# Designing a minibinder against a type I restriction enzyme R protein domain

The target is the type I restriction enzyme R protein N-terminal domain-containing protein from Gammaproteobacteria.

Target sequence: MNAVGNKVFQALTRFLKQDLDLLEIDANERTITHRVAIYLQELFPEMDVDCEYNRDDHDPKEMYLPGGEGDAYDTDAQTVYPDIIVHRRKTGENLLVMEFKKTSSRVDDKKDFMKLHEFKTQLRYQYAIFVEFDVGFSSIGISRVEWVNA

Starting binder sequence: QDLVQEIMKIIPEYETREERKKAFRKFAKEKLKDDDDDDDDDDEELERFLRNLFKLAQLFYSAFNDDDDDD

Structure prediction before any mutation:
């Protein structure tokens, strides 16, 4: 397992140790994202770990979403908001993008995987991972981990 | 901490899920050796964490050990 994968594993481990109660109550996905981002930032002290980072003062490269491409280009104003990214702001160093989903979500995960694919191909993120959390009474924990290759 | 590194070493040494579970239980029992006077109910939270951690480790390794399982 590469160094980035090892650090992601460690961040999720800390989440499982400290924050399982968030999964029991089916906490808002942003709450889960926030906790994991804290742990990631400690593991990547030289990088910027951002949640739902978009166009505010930046220069995230523009991205076309091929799924909606059809005969029309997506606009450059299309906001890109990954759950978590690990990057260096003001550089082209885009290391890791993560998308989270809870098992209580009724939203299809196809969009999540399409986004991760485009982050790798268009914005040149080196690593892209999807993580699914079991929430509620029957089972809690992490149920899926999938790396996206592009 | 070293716990993560040790668990990540256990997973690839064994080929079946049952062998990994047994190795993991032996590992977990060894880590709990110091407070063995209380190995009934209070270990339930620790066992839940360790079980989730072990499952996570297996999920991370499945991408590297694609043995043509249809799962």
């Amino acid at each position: 397992m590469n160094a980035v994968g090892n650090k992601v594993f460690q961040a999720l481990t800390r989440f499982l140790k400290q924050d399982l109660d968030l999964l029991e109550i089916d906490a808002n996905e942003r709450t889960i994202t926030h906790r994991v981002a804290i742990y990631l930032q400690e593991l990547f002290p030289e990088m910027d770990v951002d949640c739902e980072y978009n166009r505010d003062d930046h220069d995230p490269k523009e991205m076309y979403l091929p799924g909606g491409e059809g005969d029309a280009y997506d606009t450059d104003a299309q906001t890109v908001y990954p759950d978590i990214i690990v990057h260096r702001r003001k550089t082209g160093e885009n290391l890791l993008v993560m998308e989270f989903k809870k098992t209580s979500s009724r939203v299809d995960d196809k969009k999540d995987f399409m986004k991760l694919h485009e982050f790798k191909t268009q914005l040149r993120y080196q690593y892209a991972i999807f993580v699914e959390f079991d929430v509620g009474f029957s089972s809690i924990g992490i149920s899926r981990v999938e790396w996206v290759n592009a | 901490q070293d716990l993560v590194q040790e668990i990540m070493k256990i997973i690839p040494e064994y080929e079946t899920r049952e062998e990994r579970k047994k190795a993991f239980r032996k590992f977990a029992k060894e880590k709990l050796k110091d407070d063995d006077d209380d190995d009934d109910d209070d270990d339930e939270e620790l066992e839940r964490f360790l079980r989730n951690l072990f499952k996570l480790a297996q999920l991370f390794y499945s991408a590297f050990n694609d043995d043509d399982d249809d799962d």

All structures and effects on binding described here come from computation, not from experiment.

## Step 1: Position 25

What happens when the binder's second helix takes the swap arginine 25 to glutamate?

Result: The swap is predicted to strengthen binding. Neither side chain has a steady contact with the target, so contacts do not explain the gain. Reversing the charge may act indirectly, perhaps through the binder's own fold. This variant becomes the parent sequence, the best design so far and the basis for the next swap.

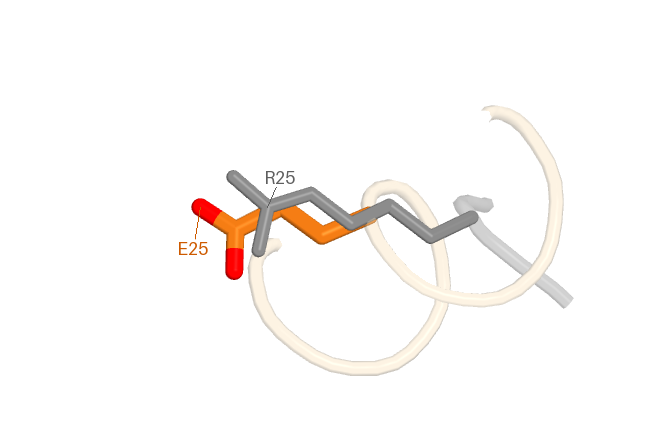
Arginine 25 to glutamate, with the old side chain gray and the new one orange; target residues, blue in close-ups, are too distant to appear here. Here and below, any dashes link polar atoms that lie close in one sampled model; the text counts only contacts that most of the models share.

## Step 2: Positions 59, 60 and 64

How does the binder fare with three swaps in its third helix: leucine 59 to phenylalanine, phenylalanine 60 to methionine and phenylalanine 64 to tyrosine?

Result: The modelled interface deteriorates, and the parent sequence stands. Phe59 still lies along target Ser143, Arg144 and Val145 but loses Ile142. Met60 gives up target Leu12 and Val145 while reaching Gly5, Ile129 and Trp147. Tyr64 keeps target Met1 and Trp147 but leaves Asn2 and Gly5. The rearranged hydrophobic surface may fit less well, though no single swap can be blamed.

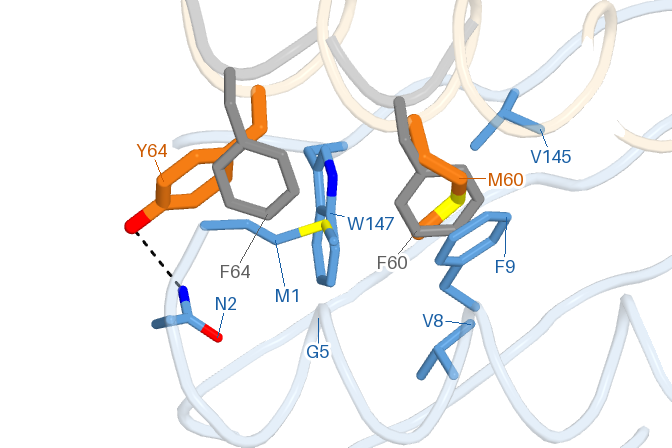
Phenylalanine 60 to methionine and phenylalanine 64 to tyrosine, with target residues including Met1, Phe9, Val145 and Trp147.

## Step 3: Position 55

Does lysine 55 to arginine, in the binder's third helix, alter the prediction?

Result: Predicted binding stays about the same, and the swap is not kept. Both side chains form a salt bridge with target Asp134. Arginine adds a hydrogen bond to the backbone of target Ile142 and rests against Ser143. These additions bring no clear benefit, perhaps because lysine already supplies the charge pairing.

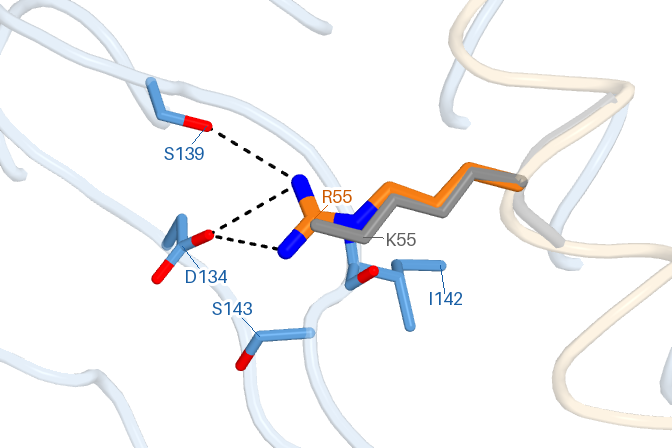
Lysine 55 to arginine, beside target Asp134, Ser139, Ile142 and Ser143.

## Step 4: Position 49

What is the effect of phenylalanine 49 to tyrosine, which adds a hydroxyl to a ring in the binder's third helix?

Result: The variant is expected to be a stronger binder and becomes the parent sequence. The ring stays against target Leu16 and Lys17 but leaves Thr13. Nearby, binder Leu56 picks up target Thr13, while binder Leu53 loses target Phe9. A more polar ring may suit a site bordered by lysine, although no new hydrogen bond appears to account for the gain.

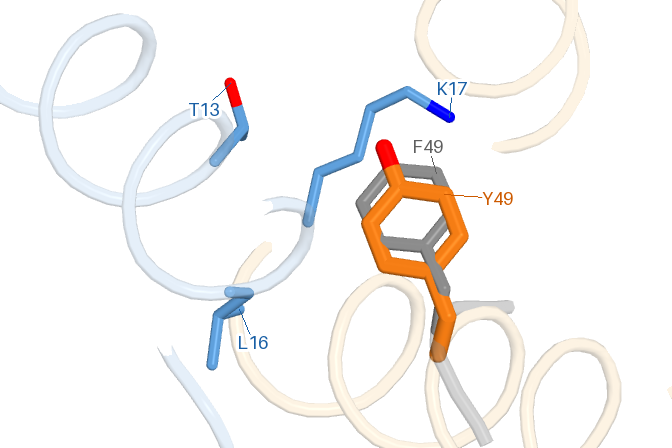
Phenylalanine 49 to tyrosine, with target Thr13, Leu16 and Lys17.

## Step 5: Position 53

One turn along the same binder helix, what follows from leucine 53 to valine?

Result: The modelled interface improves, so Val53 is carried forward. Both residues touch target Thr13, and the neighbouring binder Leu56 loses its contact with that threonine. The shorter side chain may sit more comfortably against the target helix, but the contacts alone do not show why it does better.

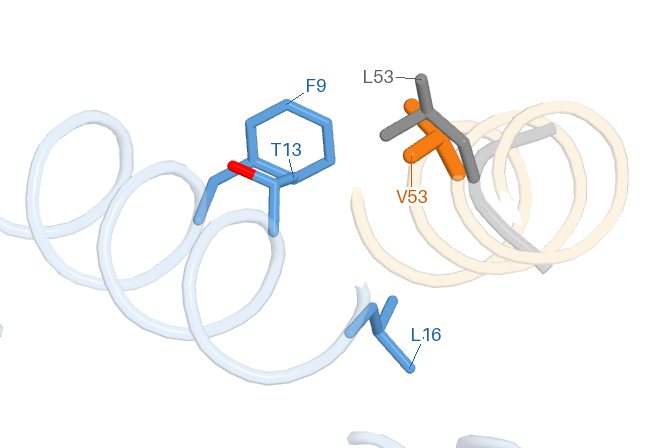
Leucine 53 to valine, near target Phe9, Thr13 and Leu16.

## Step 6: Position 60

How does phenylalanine 60 to isoleucine, in the binder's third helix, compare with the parent sequence?

Result: This swap is predicted to weaken binding and is dropped. Phe60 reaches into a hydrophobic patch formed by target Met1, Val8, Phe9, Leu12 and Val145. Isoleucine misses Val8 and Leu12. In addition, binder Leu56 loses target Leu16, and binder Leu59 loses target Ser143. Isoleucine is hydrophobic too, but its shorter, branched shape probably fills the site poorly.

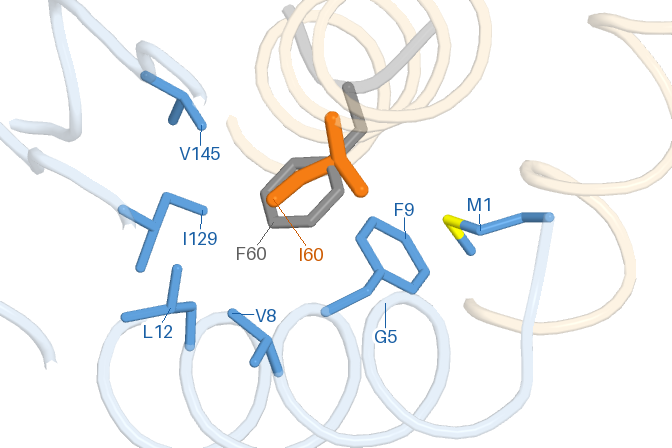
Phenylalanine 60 to isoleucine, among target residues including Met1, Val8, Phe9, Leu12 and Val145.

## Step 7: Position 60

At the same binder position, what does phenylalanine 60 to methionine do on its own?

Result: The variant is expected to bind about as well as the parent sequence, which keeps Phe60. Methionine retains target Met1, Val8, Phe9 and Val145, and trades Leu12 for Gly5. Its long, flexible chain seems to stand in for the ring better than isoleucine does. This suggests that methionine alone does not explain step 2, though the parent sequence has since changed.

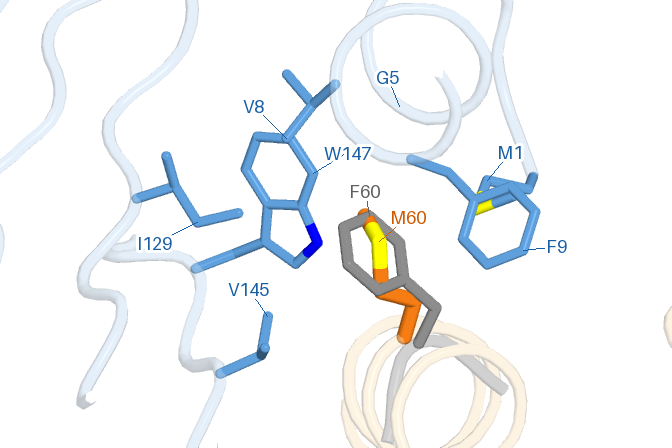
Phenylalanine 60 to methionine, with target residues including Met1, Gly5, Val8, Phe9 and Val145.

## Step 8: Positions 4, 55 and 64

What comes of combining valine 4 to alanine, in the binder's first helix, with lysine 55 to arginine and phenylalanine 64 to alanine in its third?

Result: Together the swaps are predicted to strengthen binding, and all three enter the parent sequence. Ala4 keeps target Thr13 but loses Phe9. Arg55 preserves the salt bridge to target Asp134 and adds contact with Ser143. Where Phe64 meets target Met1, Asn2, Gly5 and Trp147, Ala64 only grazes Trp147.

Binder Phe60 now also reaches target Ile129, so trimming bulk may let its ring settle further in. The credit belongs to the combination: the arginine makes no clear difference alone in step 3, and neither alanine is tested separately.

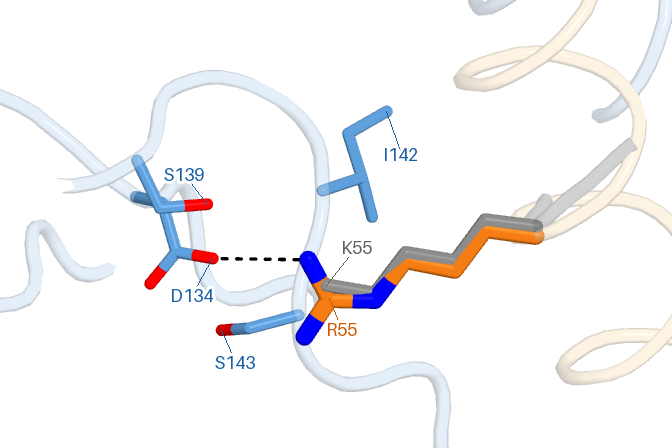
Lysine 55 to arginine, with target Asp134, Ser139, Ile142 and Ser143.

## Step 9: Position 38

Does aspartate 38 to leucine, in the binder's acidic loop, make a difference?

Result: The modelled interface is essentially as good as before, and Asp38 stays. Neither residue makes a lasting contact with the target, so the new hydrophobic side chain presumably has no target surface to bury against.

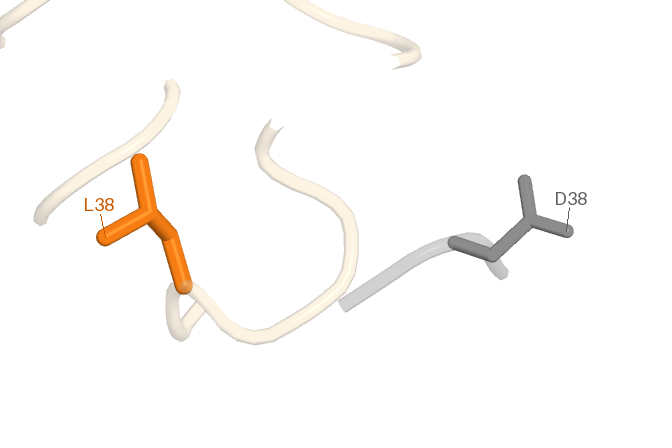
Aspartate 38 to leucine, with the old binder overlaid on the new pose and no target residue near enough to draw.

## Step 10: Position 59

How does the design respond to leucine 59 to asparagine in the binder's third helix?

Result: The variant is expected to be a weaker binder, so Leu59 remains. Leucine lies along the target strand from Ile142 to Val145, whereas asparagine touches only Val145. Binder Phe60 also exchanges target Ile129 for Trp147, and binder Ala63 loses target Val145. A polar amide, which is costly to remove from water, probably covers this strand less well than leucine does.

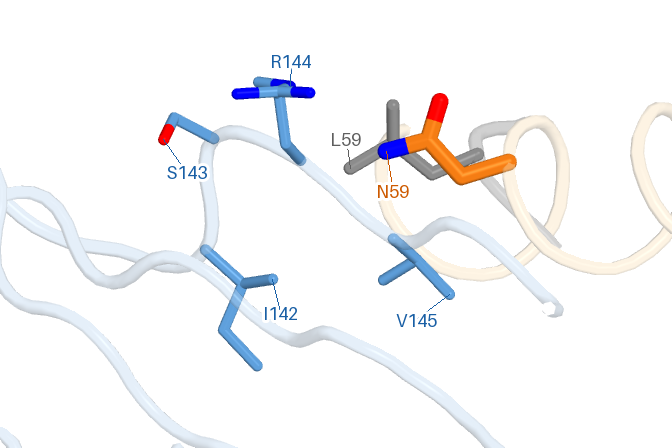
Leucine 59 to asparagine, beside target Ile142, Ser143, Arg144 and Val145.

## Step 11: Position 9

What does lysine 9 to alanine do in the binder's first helix?

Result: The swap is predicted to leave binding much as it is, and it is not adopted. Neither lysine nor alanine engages the target steadily here, which is consistent with a position that contributes little to the interface.

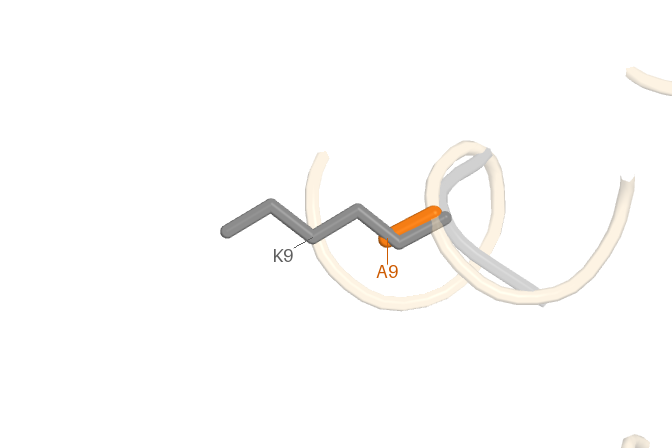
Lysine 9 to alanine, with no target residue close enough to be shown.

## Step 12: Position 56

What is the outcome of leucine 56 to alanine, in the middle of the binder's third helix?

Result: Expected binding is about unchanged, and the parent sequence keeps Leu56. Leucine touches target Phe9, Leu12, Leu16 and Ile142, while alanine retains only Ile142. Binder Arg55 gains a hydrogen bond to the backbone of target Ile142, which may offset the lost packing. A well-connected residue is not necessarily an indispensable one.

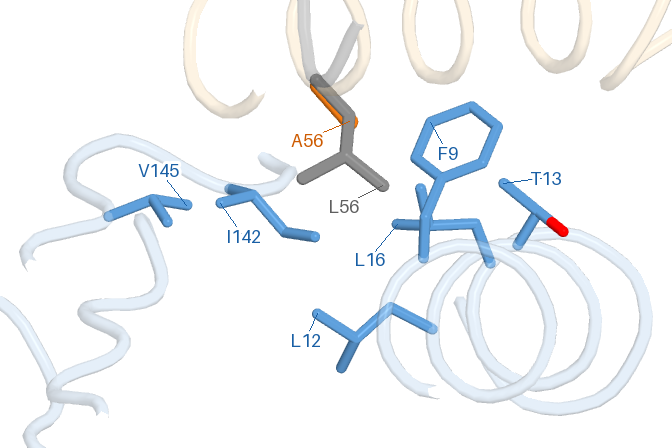
Leucine 56 to alanine, with target residues including Phe9, Leu12, Leu16 and Ile142.

## Step 13: Position 60

Where does phenylalanine 60 to glycine, in the binder's third helix, leave the design?

Result: The modelled interface deteriorates sharply, and the swap is discarded. The ring's contacts with target Met1, Val8, Phe9, Leu12, Ile129 and Val145 all disappear, and binder Ala63 loses target Val145. Leaving this hydrophobic patch uncovered is the likely cause, and glycine's flexibility may also loosen the helix.

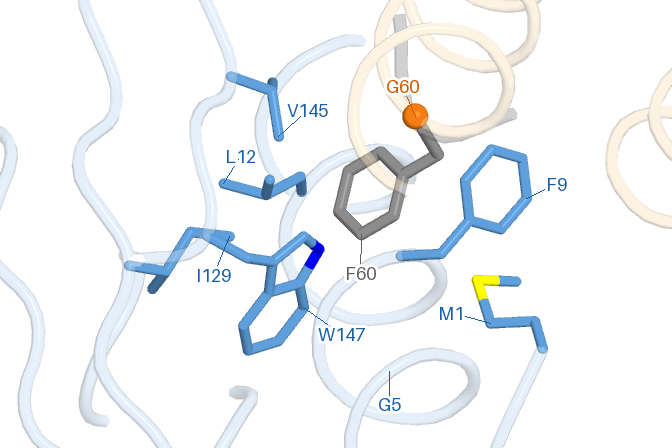
Phenylalanine 60 to glycine, with target residues including Met1, Phe9, Leu12, Ile129 and Val145.

## Step 14: Position 56

How does leucine 56 to tyrosine, in the binder's third helix, change the prediction?

Result: It is predicted to weaken binding greatly, and Leu56 stays. Tyrosine keeps leucine's partners, adds target Thr13 and Val145, and forms a hydrogen bond to the backbone of target Phe9. However, binder Asn52 loses target Leu16, and binder Val53 loses target Thr13. Since alanine is tolerated here, the likely problem is bulk: the ring may gain its own contacts by pushing its neighbours off the target.

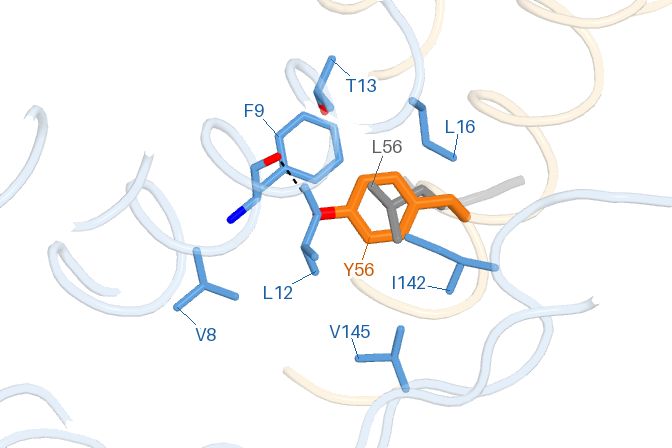
Leucine 56 to tyrosine, among target residues including Phe9, Leu12, Thr13, Leu16, Ile142 and Val145.

## Step 15: Position 57

What happens with alanine 57 to proline in the binder's third helix?

Result: The variant is expected to be a far weaker binder and is set aside. Ala57 sits against target Phe9, but the proline variant cannot be placed reliably on the target, so its contacts are unknown. Proline lacks the backbone amide hydrogen that a helix uses for bonding, and it probably distorts the helix that carries most of the interface.

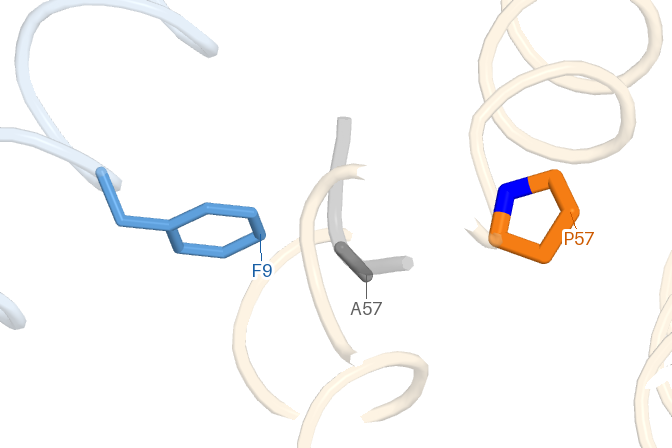
Alanine 57 to proline near target Phe9, with the variant overlaid on the earlier design's pose.

## Step 16: Position 48

What does arginine 48 to valine do, near the start of the binder's third helix?

Result: Predicted binding holds about level, and Arg48 is retained. Arginine leans against target Leu20, which valine scarcely reaches. This contact at the edge of the interface appears to contribute little.

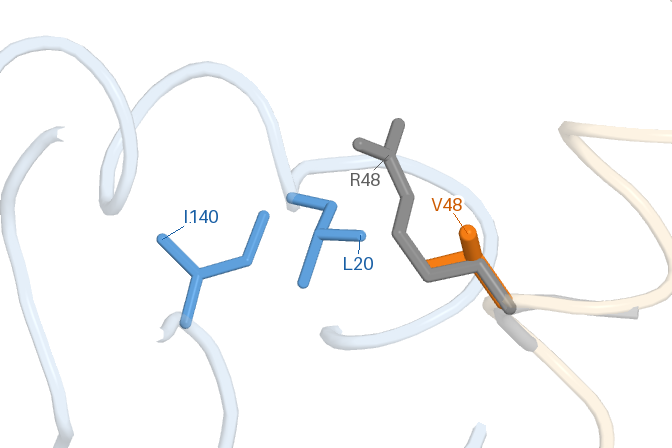
Arginine 48 to valine, with target Leu20 and Ile140.

## The best design and what the target favors

The best design is the parent sequence established in step 8: QDLAQEIMKIIPEYETREERKKAFEKFAKEKLKDDDDDDDDDDEELERYLRNVFRLAQLFYSAANDDDDDD

It carries valine 4 to alanine, arginine 25 to glutamate, phenylalanine 49 to tyrosine, leucine 53 to valine, lysine 55 to arginine and phenylalanine 64 to alanine. It is expected to be a far stronger binder than the starting design, and its interface is modelled with confidence.

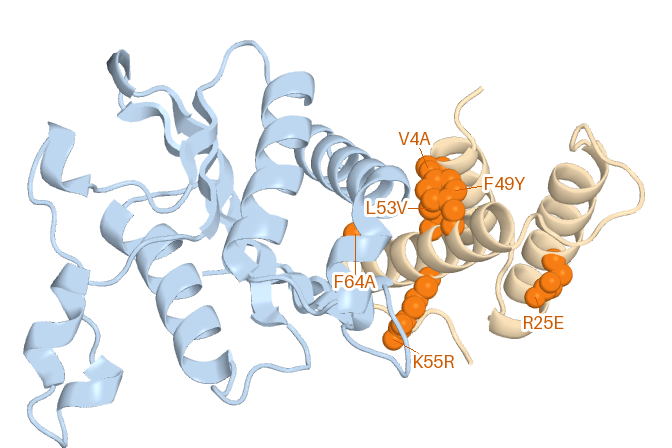
The whole final complex, with the target pale blue, the binder pale orange and the side chains that differ from the start as orange spheres.

The predictions favor an unbroken third helix whose largely hydrophobic face spans the target helix around Phe9, Leu12 and Leu16 and the target strand from Ile142 to Val145. Binder positions 59 and 60 appear to anchor it. Position 60 needs a hydrophobic side chain with reach, such as phenylalanine or methionine, and position 59 favors leucine. Position 56 accepts leucine or alanine.

Around this core, the predictions favor binder Tyr49 beside target Leu16 and Lys17, and a compact Val53 against target Thr13. Either lysine or arginine at binder position 55 pairs with target Asp134. Alanines at binder positions 4 and 64 are supported only in combination with Arg55, and Glu25 helps without any steady target contact. The binder swaps to avoid, by these predictions, are isoleucine or especially glycine at 60, polar asparagine at 59, bulky tyrosine at 56 and proline at 57.